# Designing a nanobody against YhbY, change by change

The target is the ribosome assembly RNA-binding protein YhbY from Myxococcia.

Target sequence: MAPPPRPAPPLSGNQSRHLRALAHSTKPVVQVGKNGWSAGLRAEIDAALLAHELIKVRITGEAPLDSGALAVHIAAENGAAVVQTVGHTLTVYRRHPNKPKIELPKRRQGARP

Starting nanobody, numbered sequentially along the chain: QVQLQESGGGLVQAGGSLRLSCAVSGSVSSIYVVDWYRQAPGKQRELVASLWRDGKIDYADSVKGRFTITRDNAKNTVYLQMNSLKPEDTAVYYCHAIRELDYVLMRFQSYWGQGTQVTVSS

Structure prediction before any mutation:
């Protein structure tokens, strides 16, 4: 049995702002439809996070869950940080374990170990 | 940390009933949702029912009207009452919980039980 994912490290305010700015011009790469949360959707989101680290997920009008419930599942089951929710679009981030592409700004005062 | 222990599985005839239990221990006050999943041989694990901390309940279409999820807060136990069982309900049933680490930052952690076998004979 695969171990559960670790929770994402918390994002500071400046890190969240940085990720929101990067996401501004991106298109959703995952859509959630009538089947809602599923093993297939979890796997699709995992692959997208590995490919892009920062993704948008669109929730269609047919979906049986709201953005809050989706965010809880993605945070818990993909180990991703929730960057923002705007309308029916959820922005999530997960640093690639070996080949990160996005460099986050340093934390204020939290740069110490 | 959270531990989940399922019980109540077994062999039952089609049309029968079983009640599964998921005993939750550890940081129980931080549990945000408890789910039941099931996995039939050769199939992907599928979500069956969810009970959210605010009392919201969701069911898969395949079990609506037959299964009921409930909670006993005094015992920190979540139940899945399964009625009108069909051979298609045969699976290992898993308890799953999502713990809230920080609601404002949307940080959550997933925990799984070991599973309990349900076998429905025709």
């Amino acid at each position: 049995m695969a171990p559960p994912p670790r929770p994402a490290p918390p994002l500071s305010g400046n890190q969240s702002r940085h990720l929101r700015a990067l996401a501004h011009s991106t298109k959703p790469v995952v859509q959630v439809g009538k089947n809602g949360w599923s093993a297939g959707l979890r796997a699709e989101i995992d692959a997208a996070l590995l490919a892009h680290e920062l993704i948008k997920v669109r929730i269609t009008g047919e979906a049986p869950l709201d953005s809050g419930a989706l965010a809880v599942h993605i945070a818990a089951e993909n180990g991703a940080a929730v960057v923002q929710t705007v309308g029916h679009t959820l922005t999530v981030y997960r640093r690639h374990p070996n080949k990160p592409k996005i460099e986050l700004p340093k934390r204020r005062q939290g740069a110490r170990p | 940390q959270v531990q989940l222990q399922e019980s109540g599985g077994g062999l039952v005839q089609a049309g029968g009933s079983l009640r599964l239990s998921c005993a939750v221990s550890g940081s129980v006050s931080s549990i945000y949702v408890v789910d039941w999943y099931r996995q039939a041989p050769g199939k992907q694990r599928e979500l069956v029912a969810s009970l959210w901390r605010d009392g919201k309940i969701d069911y898969a279409d395949s079990v609506k009207g037959r299964f009921t999820i409930t909670r006993d807060n005094a015992k920190n136990t979540v139940y899945l009452q399964m009625n009108s069982l069909k051979p298609e309900d045969t699976a290992v049933y898993y308890c799953h919980a999502i713990r809230e680490l920080d609601y404002v930052l949307m940080r959550f952690q997933s925990y799984w039980g070991q599973g309990t076998q349900v076998t429905v004979s025709s």

All structures here are computer models, so every effect on binding is a prediction, not a measurement.

## Trial 1: Leu101Gly

The starting design is the first incumbent, the best design so far. Its Leu101, in the CDR3 loop, rests against the target's Pro7. Does the binder bind better with Leu101Gly?

Result: No, predicted binding is far worse. The model cannot place the variant on the target with confidence. Glycine removes the nonpolar side chain and frees the backbone, and either may unsettle the loop.

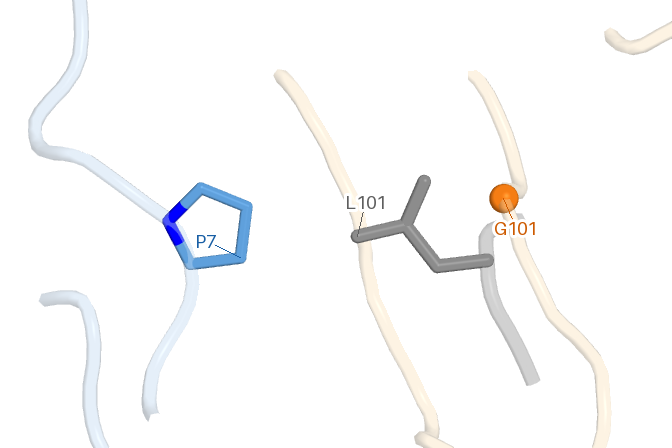
Leu101Gly beside the target's Pro7, with the old side chain in gray, the new residue in orange and target residues in blue. Each close-up shows one of several predicted models, with close polar atoms joined by dashes; some don't hold up in repeat predictions, and the text doesn't count them.

## Trial 2: Arg107Tyr

The binder's Arg107, in CDR3, hydrogen-bonds to the backbone of the target's Ala8 and lies against Pro10. Is the Arg107Tyr version a better binder than the incumbent?

Result: No, it is predicted to be a much poorer binder. The tyrosine meets the target's Pro7 instead, and the binder's Leu101 loses its contact there. Elsewhere, binder Tyr37 hydrogen-bonds to target Trp37, and binder Lys56 forms a salt bridge with target Asp66. These gains apparently cannot replace arginine's hold on the target backbone.

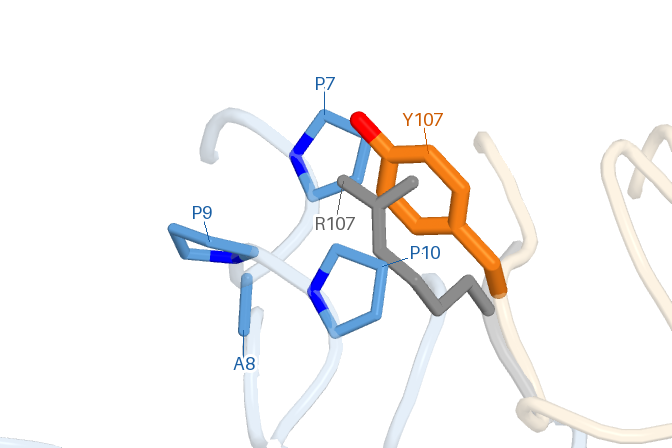
Arg107Tyr with the target's Pro7, Ala8, Pro9 and Pro10.

## Trial 3: Leu101Tyr

Leu101Tyr puts an aromatic ring where the binder's leucine touches the target's Pro7. Does this change impair binding?

Result: Yes, predicted binding is severely impaired, and no reliable bound arrangement emerges. Aromatic rings often stack well on proline, but this spot may need leucine's size and branched shape.

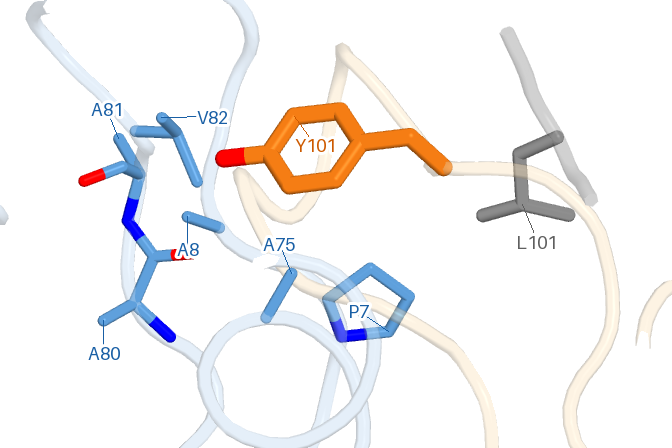
Leu101Tyr laid onto the incumbent's pose, near the target's Pro7, Ala8, Ala75 and Val82.

## Trial 4: Leu105Asn

The binder's Leu105, in CDR3, only grazes the target's Pro10. Does the binder bind better with the smaller, polar side chain of Leu105Asn?

Result: Yes, predicted binding is better, and this variant becomes the incumbent. Asn105 settles against Pro10. The leucine was probably burying little of its oily surface, whereas asparagine may fit more closely while tolerating water on its open side.

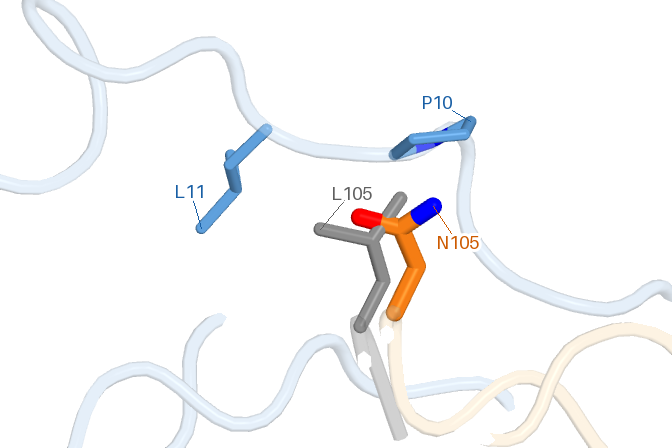
Leu105Asn with the target's Pro10 and Leu11.

## Trial 5: Leu101His

Leu101His replaces the binder's leucine on the target's Pro7 with a polar ring. Does this version bind better than the incumbent?

Result: No, it is expected to be a far poorer binder. His101 makes no lasting contact with the target. Taken with glycine and tyrosine, this suggests that the position depends on a medium-sized aliphatic side chain.

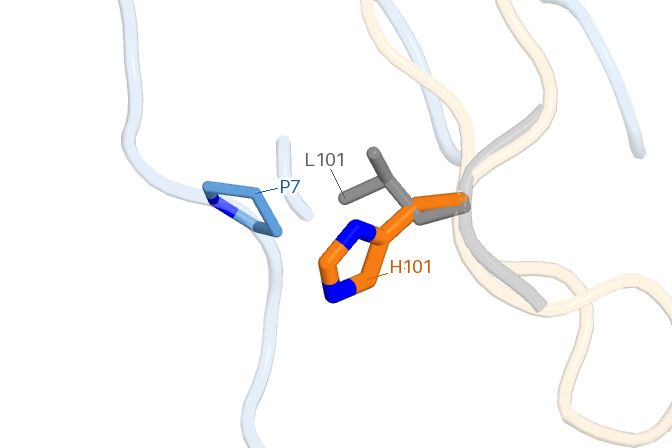
Leu101His beside the target's Pro7.

## Trial 6: Ser110Val

The binder's Ser110, near the end of CDR3, sits against Ala76 in a target helix. Does Ser110Val impair binding?

Result: Yes, modelled binding is heavily impaired. Valine keeps Ala76 and reaches the target's Pro4 and Glu77, while binder Met106 gains target Val72 and binder Phe108 gains target Ala75. However, the binder's His96 leaves Glu77 and its Gln109 leaves Pro7. The branched side chain may crowd its neighbors out of position, so touching more of the target need not mean fitting it better.

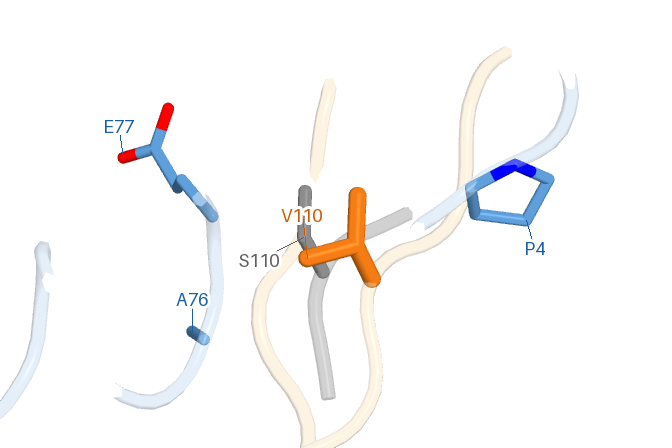
Ser110Val with the target's Pro4, Ala76 and Glu77.

## Trial 7: Arg107Ser

Arg107Ser puts a short polar side chain where the binder's arginine engages the target's Ala8 backbone and Pro10. Does the binder bind better this way?

Result: No, predicted binding is worse. Ser107 merely brushes the target's Pro7. Serine can donate a hydrogen bond, but it is probably too short to make the one arginine supplies.

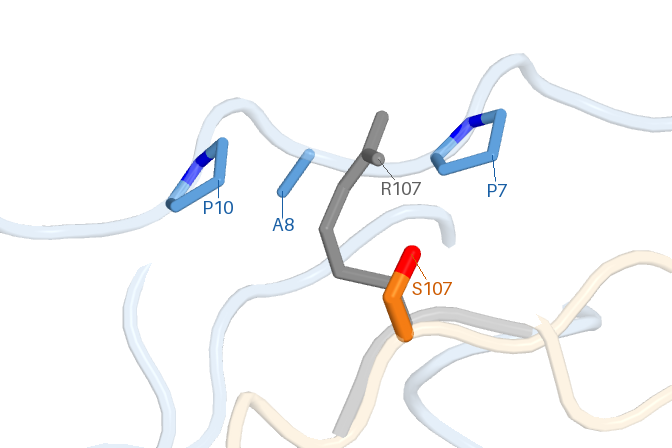
Arg107Ser with the target's Pro7, Ala8 and Pro10.

## Trial 8: Arg107Gly

Arg107Gly removes the binder side chain that reaches the target's Ala8 and Pro10. Does this make a better binder than the incumbent?

Result: No, the prediction is for a much poorer binder, with no dependable placement on the target. Beyond removing arginine's contacts, glycine may loosen CDR3, which could explain why it fares worse than serine.

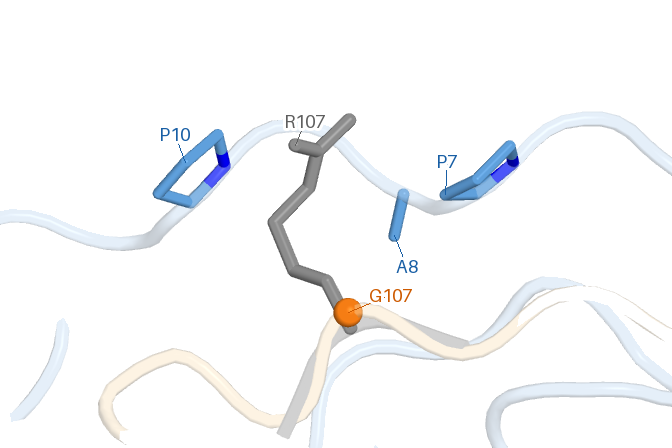
Arg107Gly with the target's Pro7, Ala8 and Pro10.

## Trial 9: Arg107Lys

Arg107Lys keeps a long, positively charged binder side chain where arginine meets the target's Ala8 and Pro10. Does it impair binding?

Result: Yes, computed binding is greatly impaired. Lysine lies against Pro7 and Pro10 but makes no hydrogen bond to Ala8. The binder's Met106 gains target Val72, while its Leu101 loses Pro7, as it does with Arg107Tyr. Charge alone seems insufficient: every replacement tried gives up the backbone bond, which points to the reach and geometry of arginine's guanidinium group.

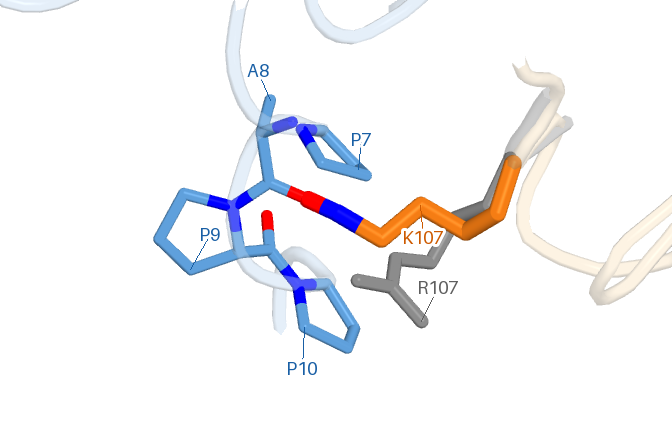
Arg107Lys with the target's Pro7, Ala8, Pro9 and Pro10.

## Trial 10: Ile98Pro

The binder's Ile98, early in CDR3, nestles against Val72, His73 and Ala76 on the target helix. Does the binder bind better with Ile98Pro?

Result: No, predicted binding is far worse, and the model finds no convincing complex. Proline lacks isoleucine's reach and also constrains the backbone, so it may spoil both the packing and the shape of the loop.

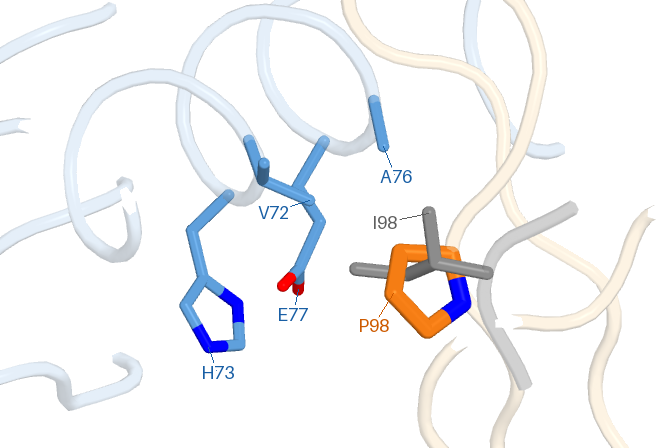
Ile98Pro laid onto the incumbent's pose, with the target's Val72, His73, Ala76 and Glu77.

## Trial 11: Ile98Val

Ile98Val trims one carbon from the binder side chain that touches the target's Val72, His73 and Ala76. Is this version a better binder than the incumbent?

Result: No, it is modelled as a far poorer binder. Valine keeps Val72 and Ala76 but no longer reaches His73. So large a penalty for so small a change suggests a snug site that needs isoleucine's full length.

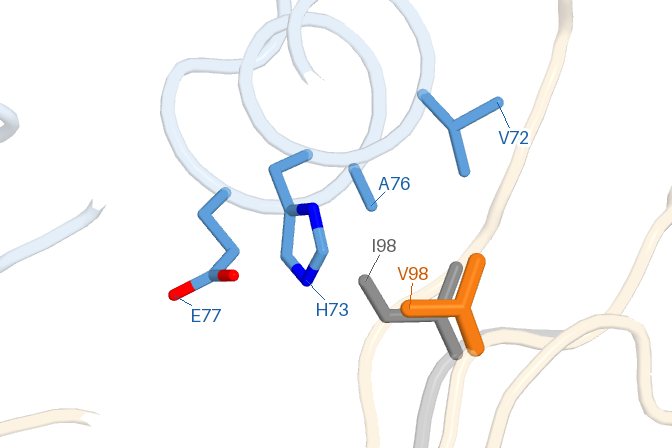
Ile98Val with the target's Val72, His73, Ala76 and Glu77.

## Trial 12: Met106Leu

The binder's Met106, in CDR3, touches Ala71 on the target helix and Val82 on a target strand. Does Met106Leu impair binding?

Result: Yes, predicted binding is impaired. Leucine holds on to Val82 but loses Ala71. Both side chains are nonpolar, but methionine's longer, unbranched chain is probably better able to span helix and strand.

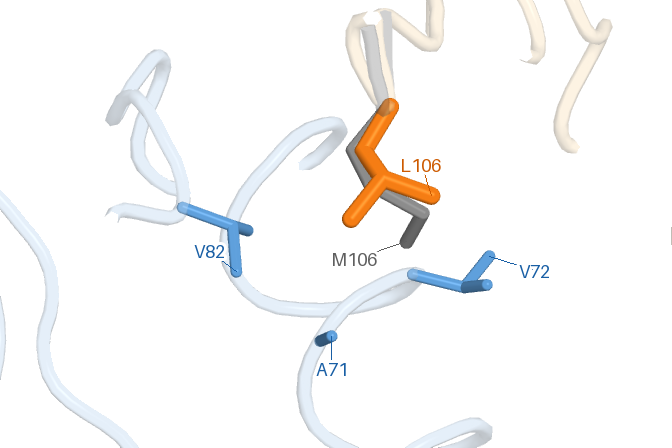
Met106Leu with the target's Ala71, Val72 and Val82.

## Trial 13: Gln109Leu

In the incumbent, Gln109 of CDR3 hydrogen-bonds to the backbone of the target's Pro5 and leans on Pro7. Does the binder bind better with Gln109Leu?

Result: No, binding is expected to be worse. Leucine retains Pro7, but its side chain cannot hydrogen-bond. The binder's framework gains contacts: Tyr37 touches target Trp37, and Gln44 and Arg45 hydrogen-bond to the backbone of target Gly40 and Ala39, respectively. These apparently do not make up for the lost bond to Pro5.

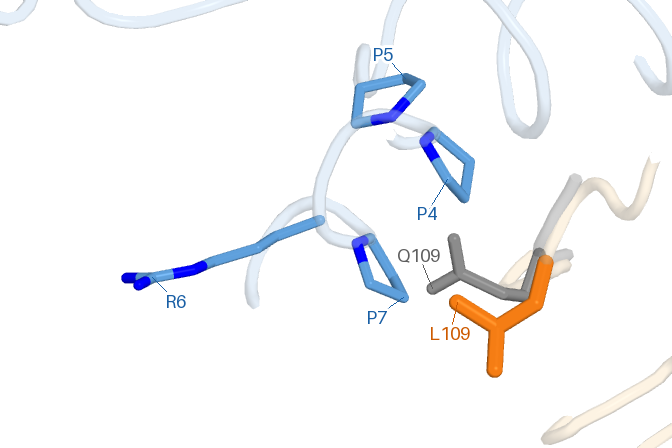
Gln109Leu with the target's Pro4, Pro5, Arg6 and Pro7.

## Trial 14: Phe108Val

The binder's Phe108, in CDR3, covers Val72 and Ala76 on the target helix. Is the Phe108Val version a better binder than the incumbent?

Result: No, it is predicted to be much poorer. Valine touches Ala75 and Ala76 but not Val72, and the binder's Met106 loses target Ala71. New contacts form from binder Asp35 to target His73 (a hydrogen bond), binder Gln44 to target Ala39, and binder Asp58 to target Leu65. Such scattered changes suggest that the binder shifts when the large ring no longer fills its space.

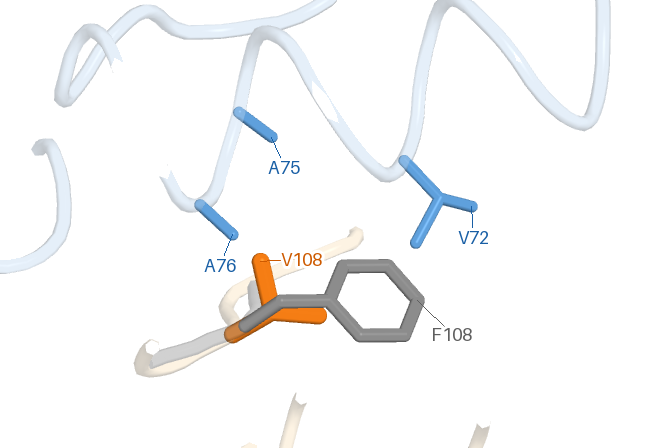
Phe108Val with the target's Val72, Ala75 and Ala76.

## Trial 15: Gln109Trp

Gln109Trp places a large aromatic group where the binder's glutamine meets the target's Pro5 backbone and Pro7. Does it impair binding?

Result: Yes, predicted binding is sharply impaired. Like leucine, tryptophan keeps Pro7 and loses the hydrogen bond to Pro5. The contacts do not explain why it fares worse than leucine, though its bulk may be awkward here.

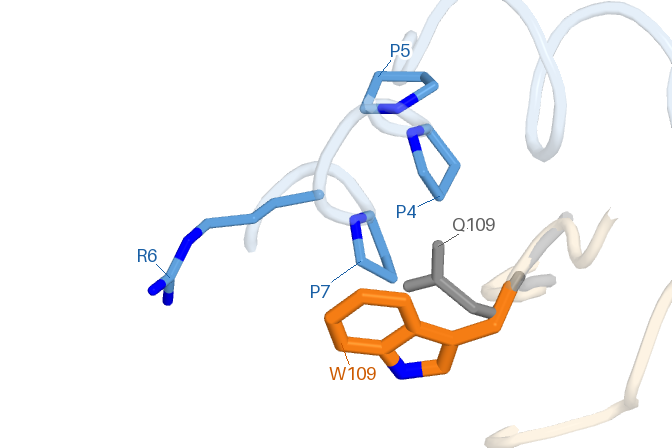
Gln109Trp with the target's Pro4, Pro5, Arg6 and Pro7.

## Trial 16: Met106Gly

Met106Gly removes the binder side chain that spans the target's Ala71 and Val82. Does the binder bind better with this change?

Result: No, computed binding is far worse, and the variant's position on the target is uncertain. Leucine covers part of this nonpolar patch and glycine offers nothing to cover it, so the penalty plausibly grows with the packing lost. Added loop flexibility may contribute too.

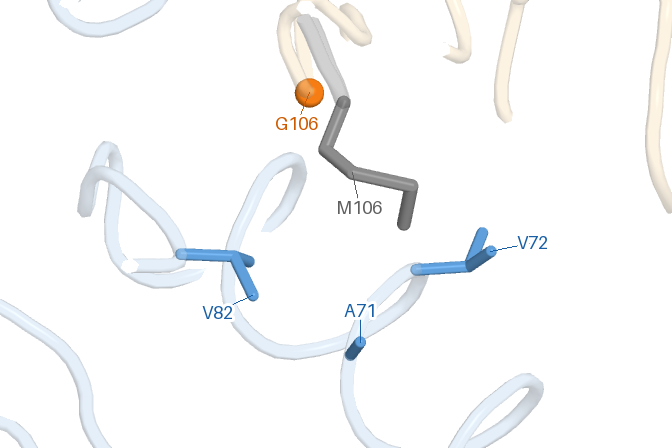
Met106Gly laid onto the incumbent's pose, with the target's Ala71, Val72 and Val82.

## Trial 17: Asp58Tyr

The binder's Asp58, in CDR2, has no consistent contact with the target. Is the Asp58Tyr version a better binder than the incumbent?

Result: Yes, it is predicted to be the better binder, and it becomes the incumbent. Tyr58 rests on Pro64 in a target loop, and the binder's Lys56 forms a salt bridge with the target's Asp66. The aromatic ring likely suits proline's nonpolar surface, and removing aspartate's negative charge may free Lys56 to pair with the target.

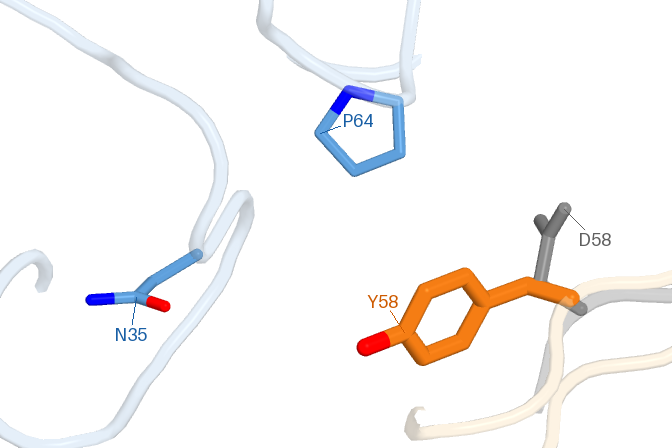
Asp58Tyr with the target's Asn35 and Pro64.

## What this target wants from a binder

The best design carries Leu105Asn and Asp58Tyr. It is predicted to bind far better than the starting nanobody, and its interface is modelled with confidence.

Final sequence: QVQLQESGGGLVQAGGSLRLSCAVSGSVSSIYVVDWYRQAPGKQRELVASLWRDGKIYYADSVKGRFTITRDNAKNTVYLQMNSLKPEDTAVYYCHAIRELDYVNMRFQSYWGQGTQVTVSS

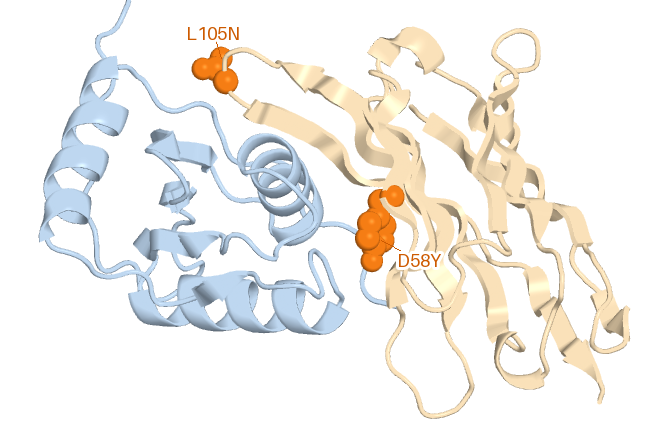
The final complex, with the target in pale blue, the binder in pale orange and the side chains that differ from the start as orange spheres.

On the target's helix and neighboring strand, the predictions favor nonpolar binder side chains that fit closely: Ile98 on Val72, His73 and Ala76, Phe108 on Val72 and Ala76, and the long Met106 across Ala71 and Val82. Beside Ala76, the binder's small Ser110 is preferred to valine. The binder's Tyr32, Trp52 and His96 also touch this helix, and its Asp35 sits near the like-charged target Glu77, but these positions are untested.

Along the target's proline-rich N-terminal stretch, the predictions favor packing combined with hydrogen bonds to the backbone. The binder's Arg107 bonds to Ala8 and its Gln109 to Pro5, while its Leu101 rests on Pro7 and its Asn105 on Pro10. At the target's Pro64 and Asp66, they favor the binder's aromatic Tyr58, accompanied by the positive Lys56.

The models argue against glycine or proline at the CDR3 contacts tested, shortening the side chains on the helix, placing rings at position 101, and trading a hydrogen bond to the target backbone for packing alone. Both predicted gains come from binder positions that had little or no contact with the target, so the predictions favor preserving the well-fitted core and building at its edges.